Q: Which surface of the target does this binder cover?

A: It covers an exposed strand near the start of the chain and a neighbouring helix on an N-acetylglutamate synthase-like GNAT family acetyltransferase from Paenibacillus. The 65-residue minibinder pairs its first strand with the target's strand and rests its first helix against the target's helix. All structures and binding changes here are computed predictions, not laboratory measurements.

Q: Here is the target: MKDFQVELWLREARMEDSVLVTKLIRESFQAQAQQLGLTEAEYPHYVAFEREKDSRERIIDTTVVVLYHLSNVPIGTIGYYAEGNNGIIERLAILPAYRGRSYGKELLQSAENDLFAVHDCQTVSISIAACFEKLQRYYESMKYVAIEKKKYPSLPFEVLHMQKTLDSWRRFYE

And here is the starting binder, our first template: MGRAQREVRRALRAADVEVDNEYFRGPDADIHFLTAETREGPRLYVFYYPRGADPDDEEAFVFPL

Here is the predicted structure of the unmutated complex.
Amino acid sequence: MKDFQVELWLREARMEDSVLVTKLIRESFQAQAQQLGLTEAEYPHYVAFEREKDSRERIIDTTVVVLYHLSNVPIGTIGYYAEGNNGIIERLAILPAYRGRSYGKELLQSAENDLFAVHDCQTVSISIAACFEKLQRYYESMKYVAIEKKKYPSLPFEVLHMQKTLDSWRRFYE
Amino acid sequence: MGRAQREVRRALRAADVEVDNEYFRGPDADIHFLTAETREGPRLYVFYYPRGADPDDEEAFVFPL
């Protein structure tokens, strides 16, 4: 193998990464919490307030990936798992200083490839606060389609569920 | 991910083999490493993807560890 220059490194998180995963998520979702007017005291289970215990549980129960810039600077994370024929992607997080460089796309595509190509999922789903129009457009640019808005008793905002199909993934991947 | 990697990962998953994977992106290529604890011992799979090439034409290697 010739001398290989690393631009990005993605690897599956291990238990020793729980503190790092927690930090990446909390820093990445801080602006969303502010826009929704949420505090940790009122809504300790909202994604922006993830605790190390929560990160450890996700690393054990699901797949969590960490993205490194230039092999040594952690800049983002994503979580995902399969429920039968439907994949769930959650907690796509990129540190603010690294946004706008398509690094989120790298994490998202990595999860989609695993779910569609290895787990044989027919669909992949994500969820966002329905009021985040820019975020909705981002996922639409990645071929996700809005499916429904739903109000959950535990959350003070409407959730928009979006979904991507296997057919859309094949065309986009190619 | 190309055909060879998909086939390997699906086979390992069907055999209930735990896989640890890593992905490195560079300007000229992507490289994927899969470490698997098979019944015959640990294995390292390497998949090499030159930038701009068809992923299904990946170069694939396997090494016992």

What happens with Ala29Asn in the binder's second strand, together with Pro55Glu in a loop?

A: This mutant scores far below the template. Ala29 only grazes the target's Phe4, as Pro55 does its Tyr173, and the model cannot place the mutant reliably. Such faint contacts don't explain the drop, and either swap could be responsible.

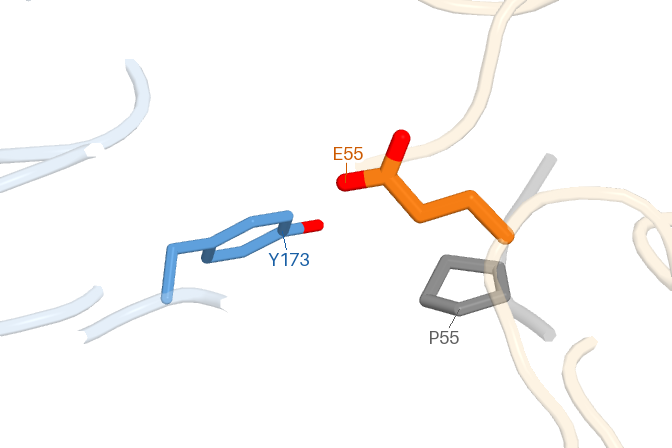
Pro55Glu is overlaid on the template's pose near target Tyr173, with the old side chain gray, the new one orange and the target's residues blue. Only one of the repeated predictions is pictured each time, with dashes for its possible hydrogen bonds; only those that persist from model to model count as bonds in the text.

Q: What about Tyr48Phe, in the third strand?

A: It is expected to reduce affinity sharply. The swap removes just a hydroxyl from a residue with no consistent target contact, yet the binding arrangement becomes uncertain. The hydroxyl may support the binder's own fold, but the interface offers no explanation.

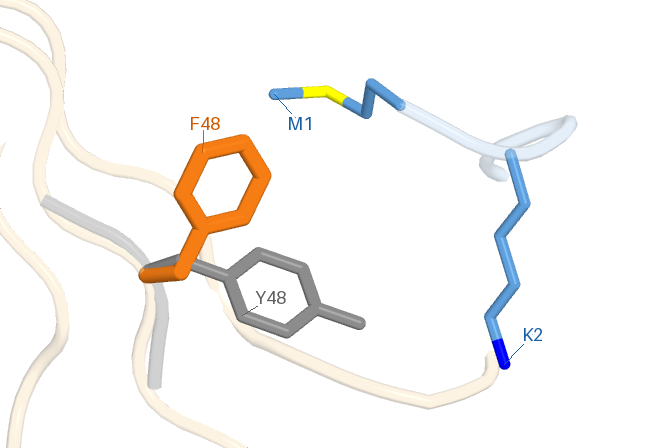
Tyr48Phe is overlaid on the template's pose, with target Met1 and Lys2.

Q: And Arg9Gln, in the first helix?

A: The mutant is much less likely to bind, by the model. Arg9 forms a salt bridge with the target's Asp114 and leans against its Val118. Glutamine is shorter and neutral, so losing that charge pair plausibly explains why no dependable complex emerges.

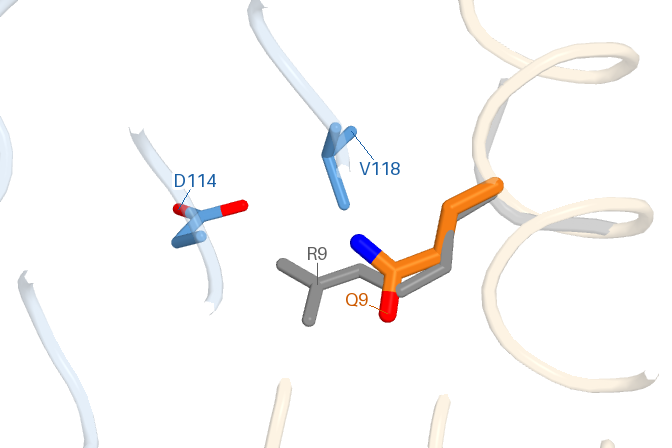
Arg9Gln is overlaid on the template's pose beside target Asp114 and Val118.

Q: How does Arg9Tyr fare with Arg13Asn, one helical turn along?

A: The pair scores far below the template. Arg9's salt bridge is no longer possible, and Arg13, which lies against the target's Val118 and His119, gives way to a much shorter residue. The mutant has no clear placement, perhaps because both swaps loosen the contact between the helices.

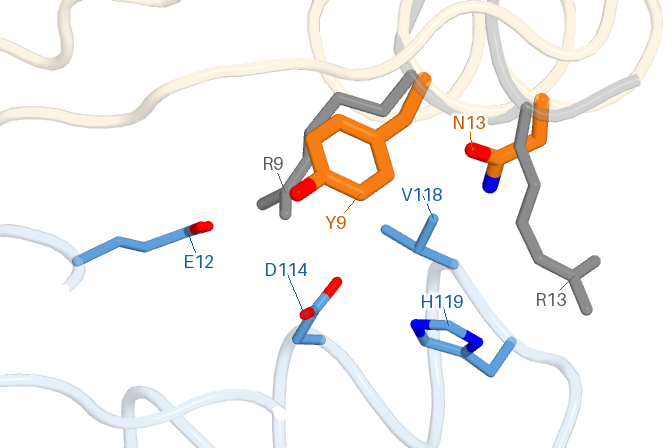
Arg9Tyr and Arg13Asn are overlaid on the template's pose, with target Glu12, Asp114, Val118 and His119.

Q: What of Arg6Tyr in the first helix plus Asn21Asp in the first strand?

A: Together they are expected to reduce affinity greatly. In the template, Arg6 touches the target's Ala117, and Asn21 hydrogen-bonds to its Glu12. Aspartate would put a negative charge beside that glutamate. Repulsion is a reasonable guess, but the mutant's position is unresolved and Arg6Tyr may contribute.

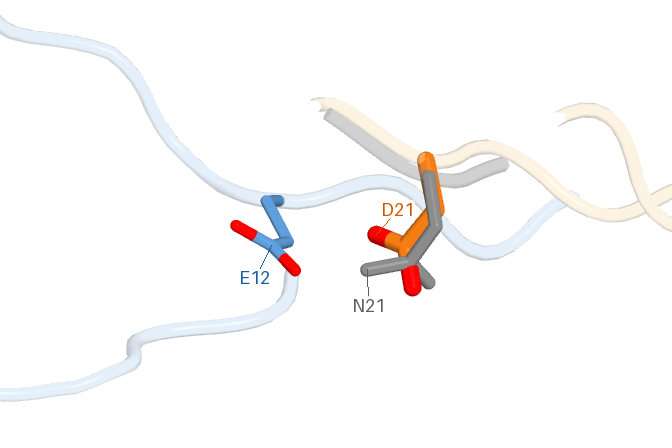
Asn21Asp is overlaid on the template's pose next to target Glu12.

Q: What do the loop swaps Met1Phe and Pro55Tyr do?

A: This mutant scores far below the template. Phe1 keeps methionine's contacts with the target's Asn113 and Val118, but the backbone hydrogen bond to its Tyr173 disappears. Tyr55 now rests on Tyr173, while the binder's Glu22 and Arg25 gain contacts with the target's Trp9 and Glu7, respectively. The lost bond may matter, though the contacts don't clearly account for so large a fall.

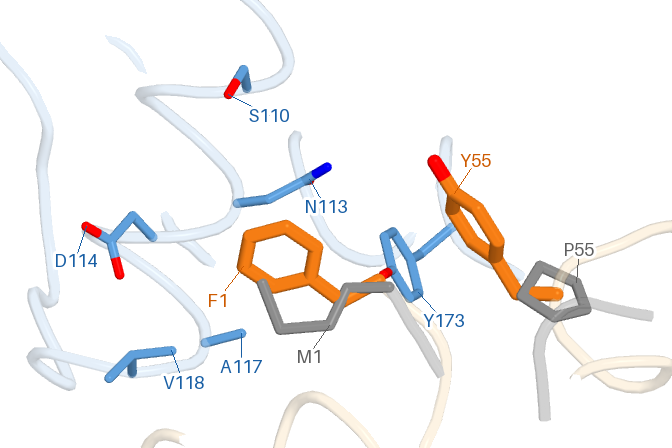
Met1Phe and Pro55Tyr appear with target residues including Asn113, Val118 and Tyr173.

Q: What if the helix carries Arg13Glu alone?

A: Binding becomes far less likely, by the model. Arginine's contacts with the target's Val118 and His119 give way to an uncertain complex. This target helix carries Asp114, with Asp120 just beyond it, so an added negative charge probably suits it poorly.

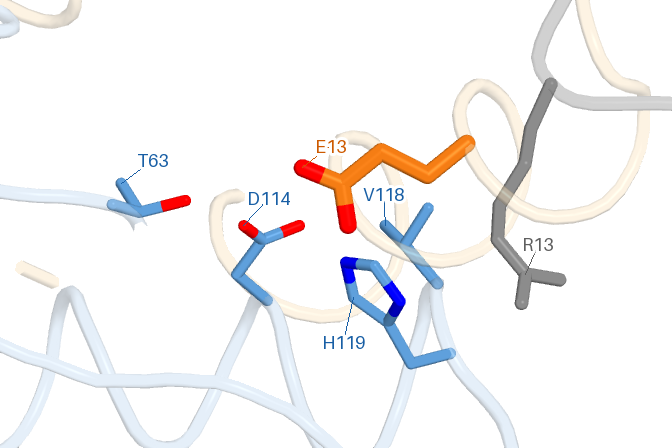
Arg13Glu is overlaid on the template's pose among target Thr63, Asp114, Val118 and His119.

Q: And Asp20Tyr, in the first strand?

A: It is expected to enhance affinity, and this mutant becomes the template. Asp20 has a salt bridge with the target's Arg14 but also sits close to its negatively charged Glu12. Tyrosine lies against Arg14 without that likely repulsion. Next door, the binder's Asn21 gains a backbone-to-backbone hydrogen bond with Glu12, suggesting that longer strand pairing and relief of the clash outweigh the lost bridge.

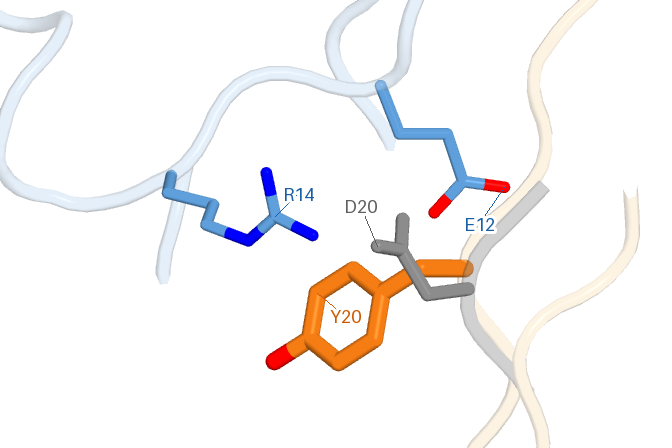
Asp20Tyr appears with target Glu12 and Arg14.

Q: How about Glu22Lys in that strand, with Pro27Gly in the following loop?

A: The mutant scores far below the new template. Glu22 hydrogen-bonds to the target's Trp9 and touches its Arg11, while Pro27 sits against its Gln5 and Glu7. After the swaps, no trustworthy arrangement is found. Lysine could be repelled by Arg11, and glycine could make the loop too flexible.

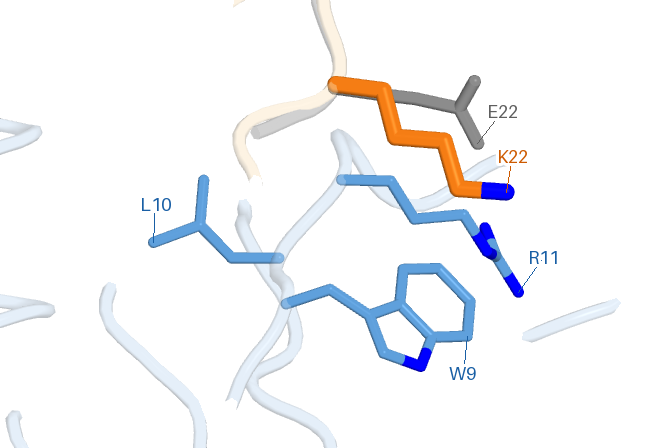
Glu22Lys appears with target Trp9, Leu10 and Arg11.

Q: What comes of Arg10His in the helix and Glu22Asp in the strand?

A: This mutant scores above the template, and both swaps carry forward. His10 gives up arginine's salt bridge with the target's Asp120, keeps the hydrogen bond to the Ala117 backbone, and adds packing and a hydrogen bond at Val118. Asp22 retains the bond to the target's Trp9 and gains a salt bridge with its Arg14.

Elsewhere, the binder's Arg13 loses a hydrogen bond to target His119, and Asn21 trades packing against target Glu12 for another backbone hydrogen bond. Both new side chains seem to fit, but neither can be credited separately.

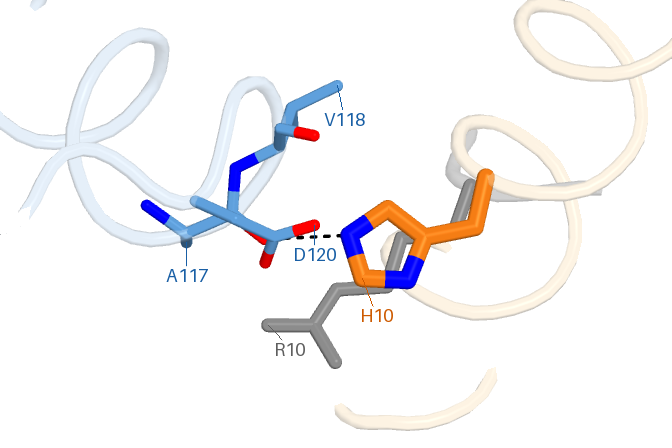
Arg10His appears with target Ala117, Val118 and Asp120.

Q: What does Arg9Tyr do by itself on this template?

A: It is expected to reduce affinity substantially. Tyrosine still meets the target's Val118 but cannot form the salt bridge with its Asp114. Hydrogen bonds from the binder's His10 to target Ala117 and from Asn21 to target Glu12 also vanish. Taken with Arg9Gln, this suggests that position 9 needs its positive charge as well as its packing.

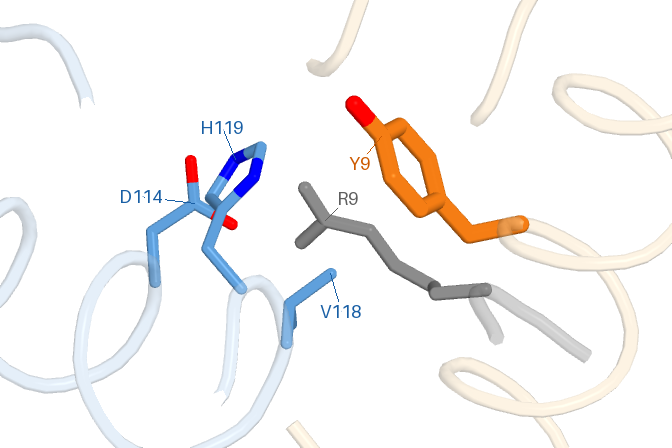
Arg9Tyr appears with target Asp114, Val118 and His119.

Q: And Met1Tyr at the binder's tip, with Arg25Trp in the first strand?

A: The mutant is much less likely to bind, by the model, which finds no convincing fit. Met1 touches the target's Asn113 and Val118. Arg25 pairs its backbone with the target's Glu7 and Leu8, lies along Leu8 and forms a salt bridge with Glu106. Bulky, neutral tryptophan cannot supply that bridge, although a ring at position 1 may also be costly.

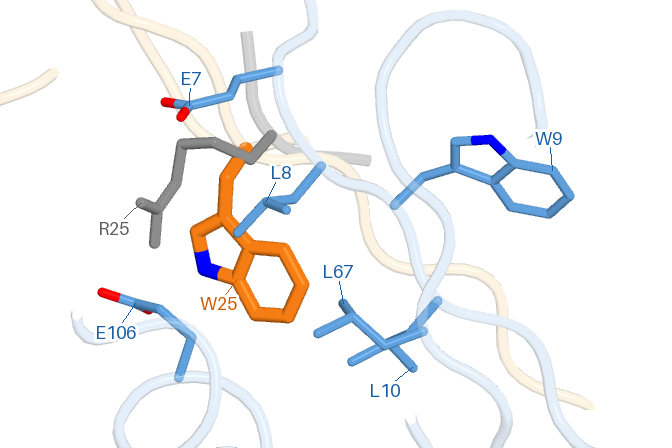
Arg25Trp appears with target residues including Glu7, Leu8 and Glu106.

Q: What about Asn21Gln in the strand and Pro27His in the loop?

A: They are expected to enhance affinity, and both enter the template. Gln21 keeps the backbone bonds to the target's Glu12, while its side chain rests against Glu12 and now hydrogen-bonds to the target's Tyr80 and Asp114 instead. His27 only brushes the target's Gln5 and Glu7, where proline sits closer. Glutamine's extra reach is the likelier cause, though the swaps are not tested apart.

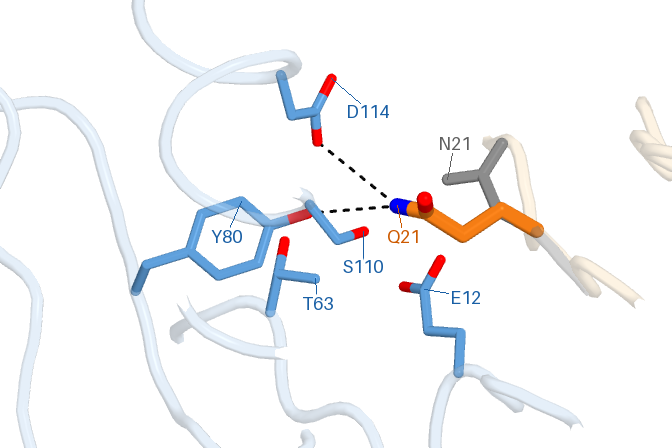
Asn21Gln appears with target residues including Glu12, Tyr80 and Asp114.

Q: How do the strand neighbours Tyr23Arg and Phe24Thr fare?

A: They score far below the template, leaving the binder's position in doubt. Tyr23 pairs its backbone with the target's Leu10, and Phe24 nestles among its Phe4, Val6 and Trp9. Small, polar threonine would probably cover that hydrophobic patch poorly, and arginine's share in the drop is unknown.

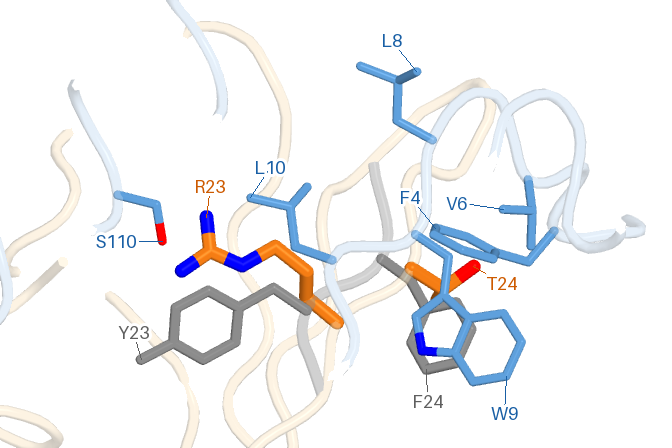
Tyr23Arg and Phe24Thr are overlaid on the template's pose, with target residues including Phe4, Val6, Trp9 and Leu10.

Q: And Val19Thr with Phe24Ile, in the same strand?

A: This pair is also expected to reduce affinity sharply. Val19 has only glancing contact with the target's Glu12, so suspicion falls on losing the Phe24 ring. Isoleucine is hydrophobic but lacks a broad, flat face. With two swaps and no reliable complex, a need for that shape remains an inference.

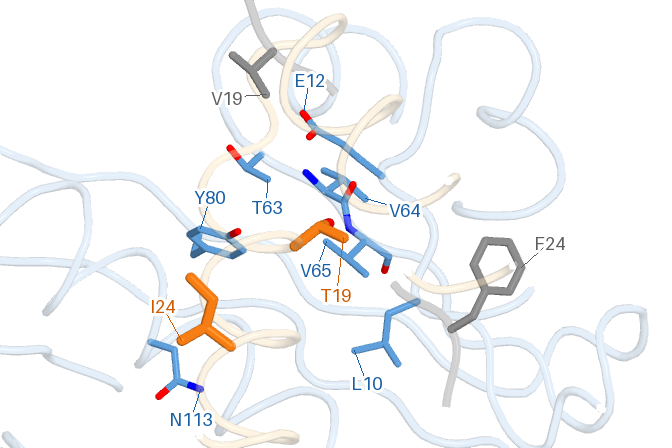
Val19Thr and Phe24Ile are overlaid on the template's pose, with target residues including Leu10, Glu12 and Tyr80.

Q: What happens with Arg9Ala in the helix and Ile31Asn in the second strand?

A: Binding is far less likely, by the model, and no settled arrangement appears. Alanine cannot make Arg9's bridge to the target's Asp114, while asparagine puts a polar group where Ile31 meets its Phe4. The result fits the other Arg9 swaps, but both losses may count.

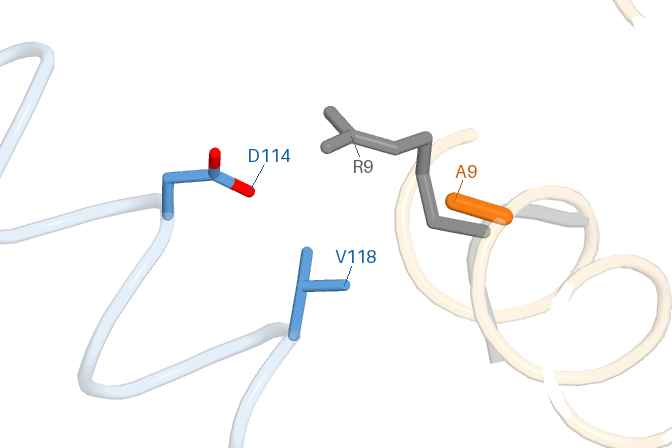
Arg9Ala is overlaid on the template's pose beside target Asp114 and Val118.

Q: What about His10Tyr in the helix and Gly26Ala in the loop after the first strand?

A: The mutant scores far below the template and cannot be positioned with confidence. His10 bonds to the backbone of the target's Ala117 and touches its Val118, where tyrosine may be too large. Gly26 only skims the target's Phe4, Gln5 and Glu7, but could permit a turn that alanine resists.

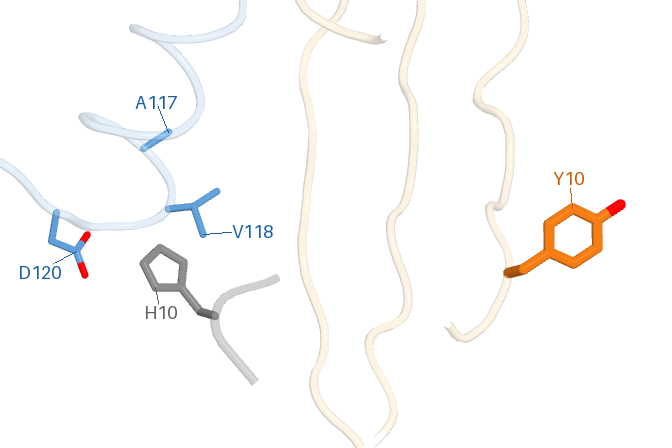
His10Tyr is overlaid on the template's pose near target Ala117, Val118 and Asp120.

Q: Which design comes out best overall?

A: It is the template carrying Arg10His, Asp20Tyr, Asn21Gln, Glu22Asp and Pro27His. It scores far above the starting binder, and its interface is predicted with confidence.

Its sequence is: MGRAQREVRHALRAADVEVYQDYFRGHDADIHFLTAETREGPRLYVFYYPRGADPDDEEAFVFPL

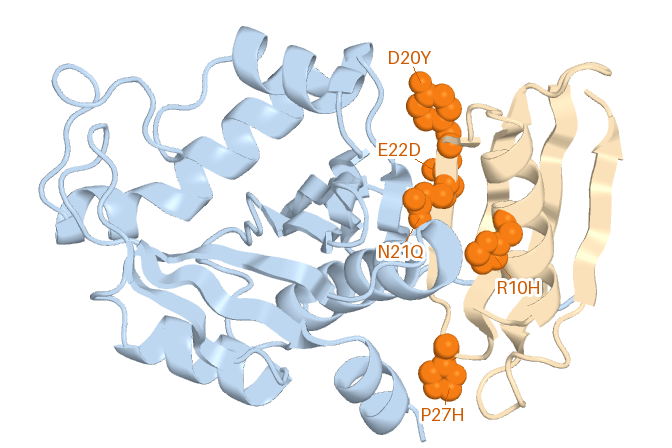
The final complex shows the target in pale blue and the binder in pale orange, with side chains that differ from the start as orange spheres.

Q: So what does this target want from a binder?

A: The predictions favor a strand whose backbone, at binder positions 21, 23 and 25, pairs with the target's Glu12, Leu10, Leu8 and Glu7. Along it, they favor neutral Tyr20 against target Glu12 and Arg14, Gln21 reaching target Tyr80 and Asp114, acidic Asp22 by target Trp9 and Arg14, and basic Arg25 facing target Glu106. The binder's aromatic Phe24, helped by Ile31, covers the hydrophobic patch around target Phe4.

On the binder's helix, they favor Arg9 paired with target Asp114, His10 bonded to the backbone of target Ala117, and Arg13 against target His119, with Met1, Arg9 and His10 gathered around target Val118.

They disfavor removing the charge at binder position 9, reversing it at 13, or dropping the Tyr48 hydroxyl, even though that residue has no steady role at the interface. Less certainly, since the evidence comes from paired swaps, they disfavor an acid at 21, a base at 22, a ring at 1, and replacing Phe24 or Arg25.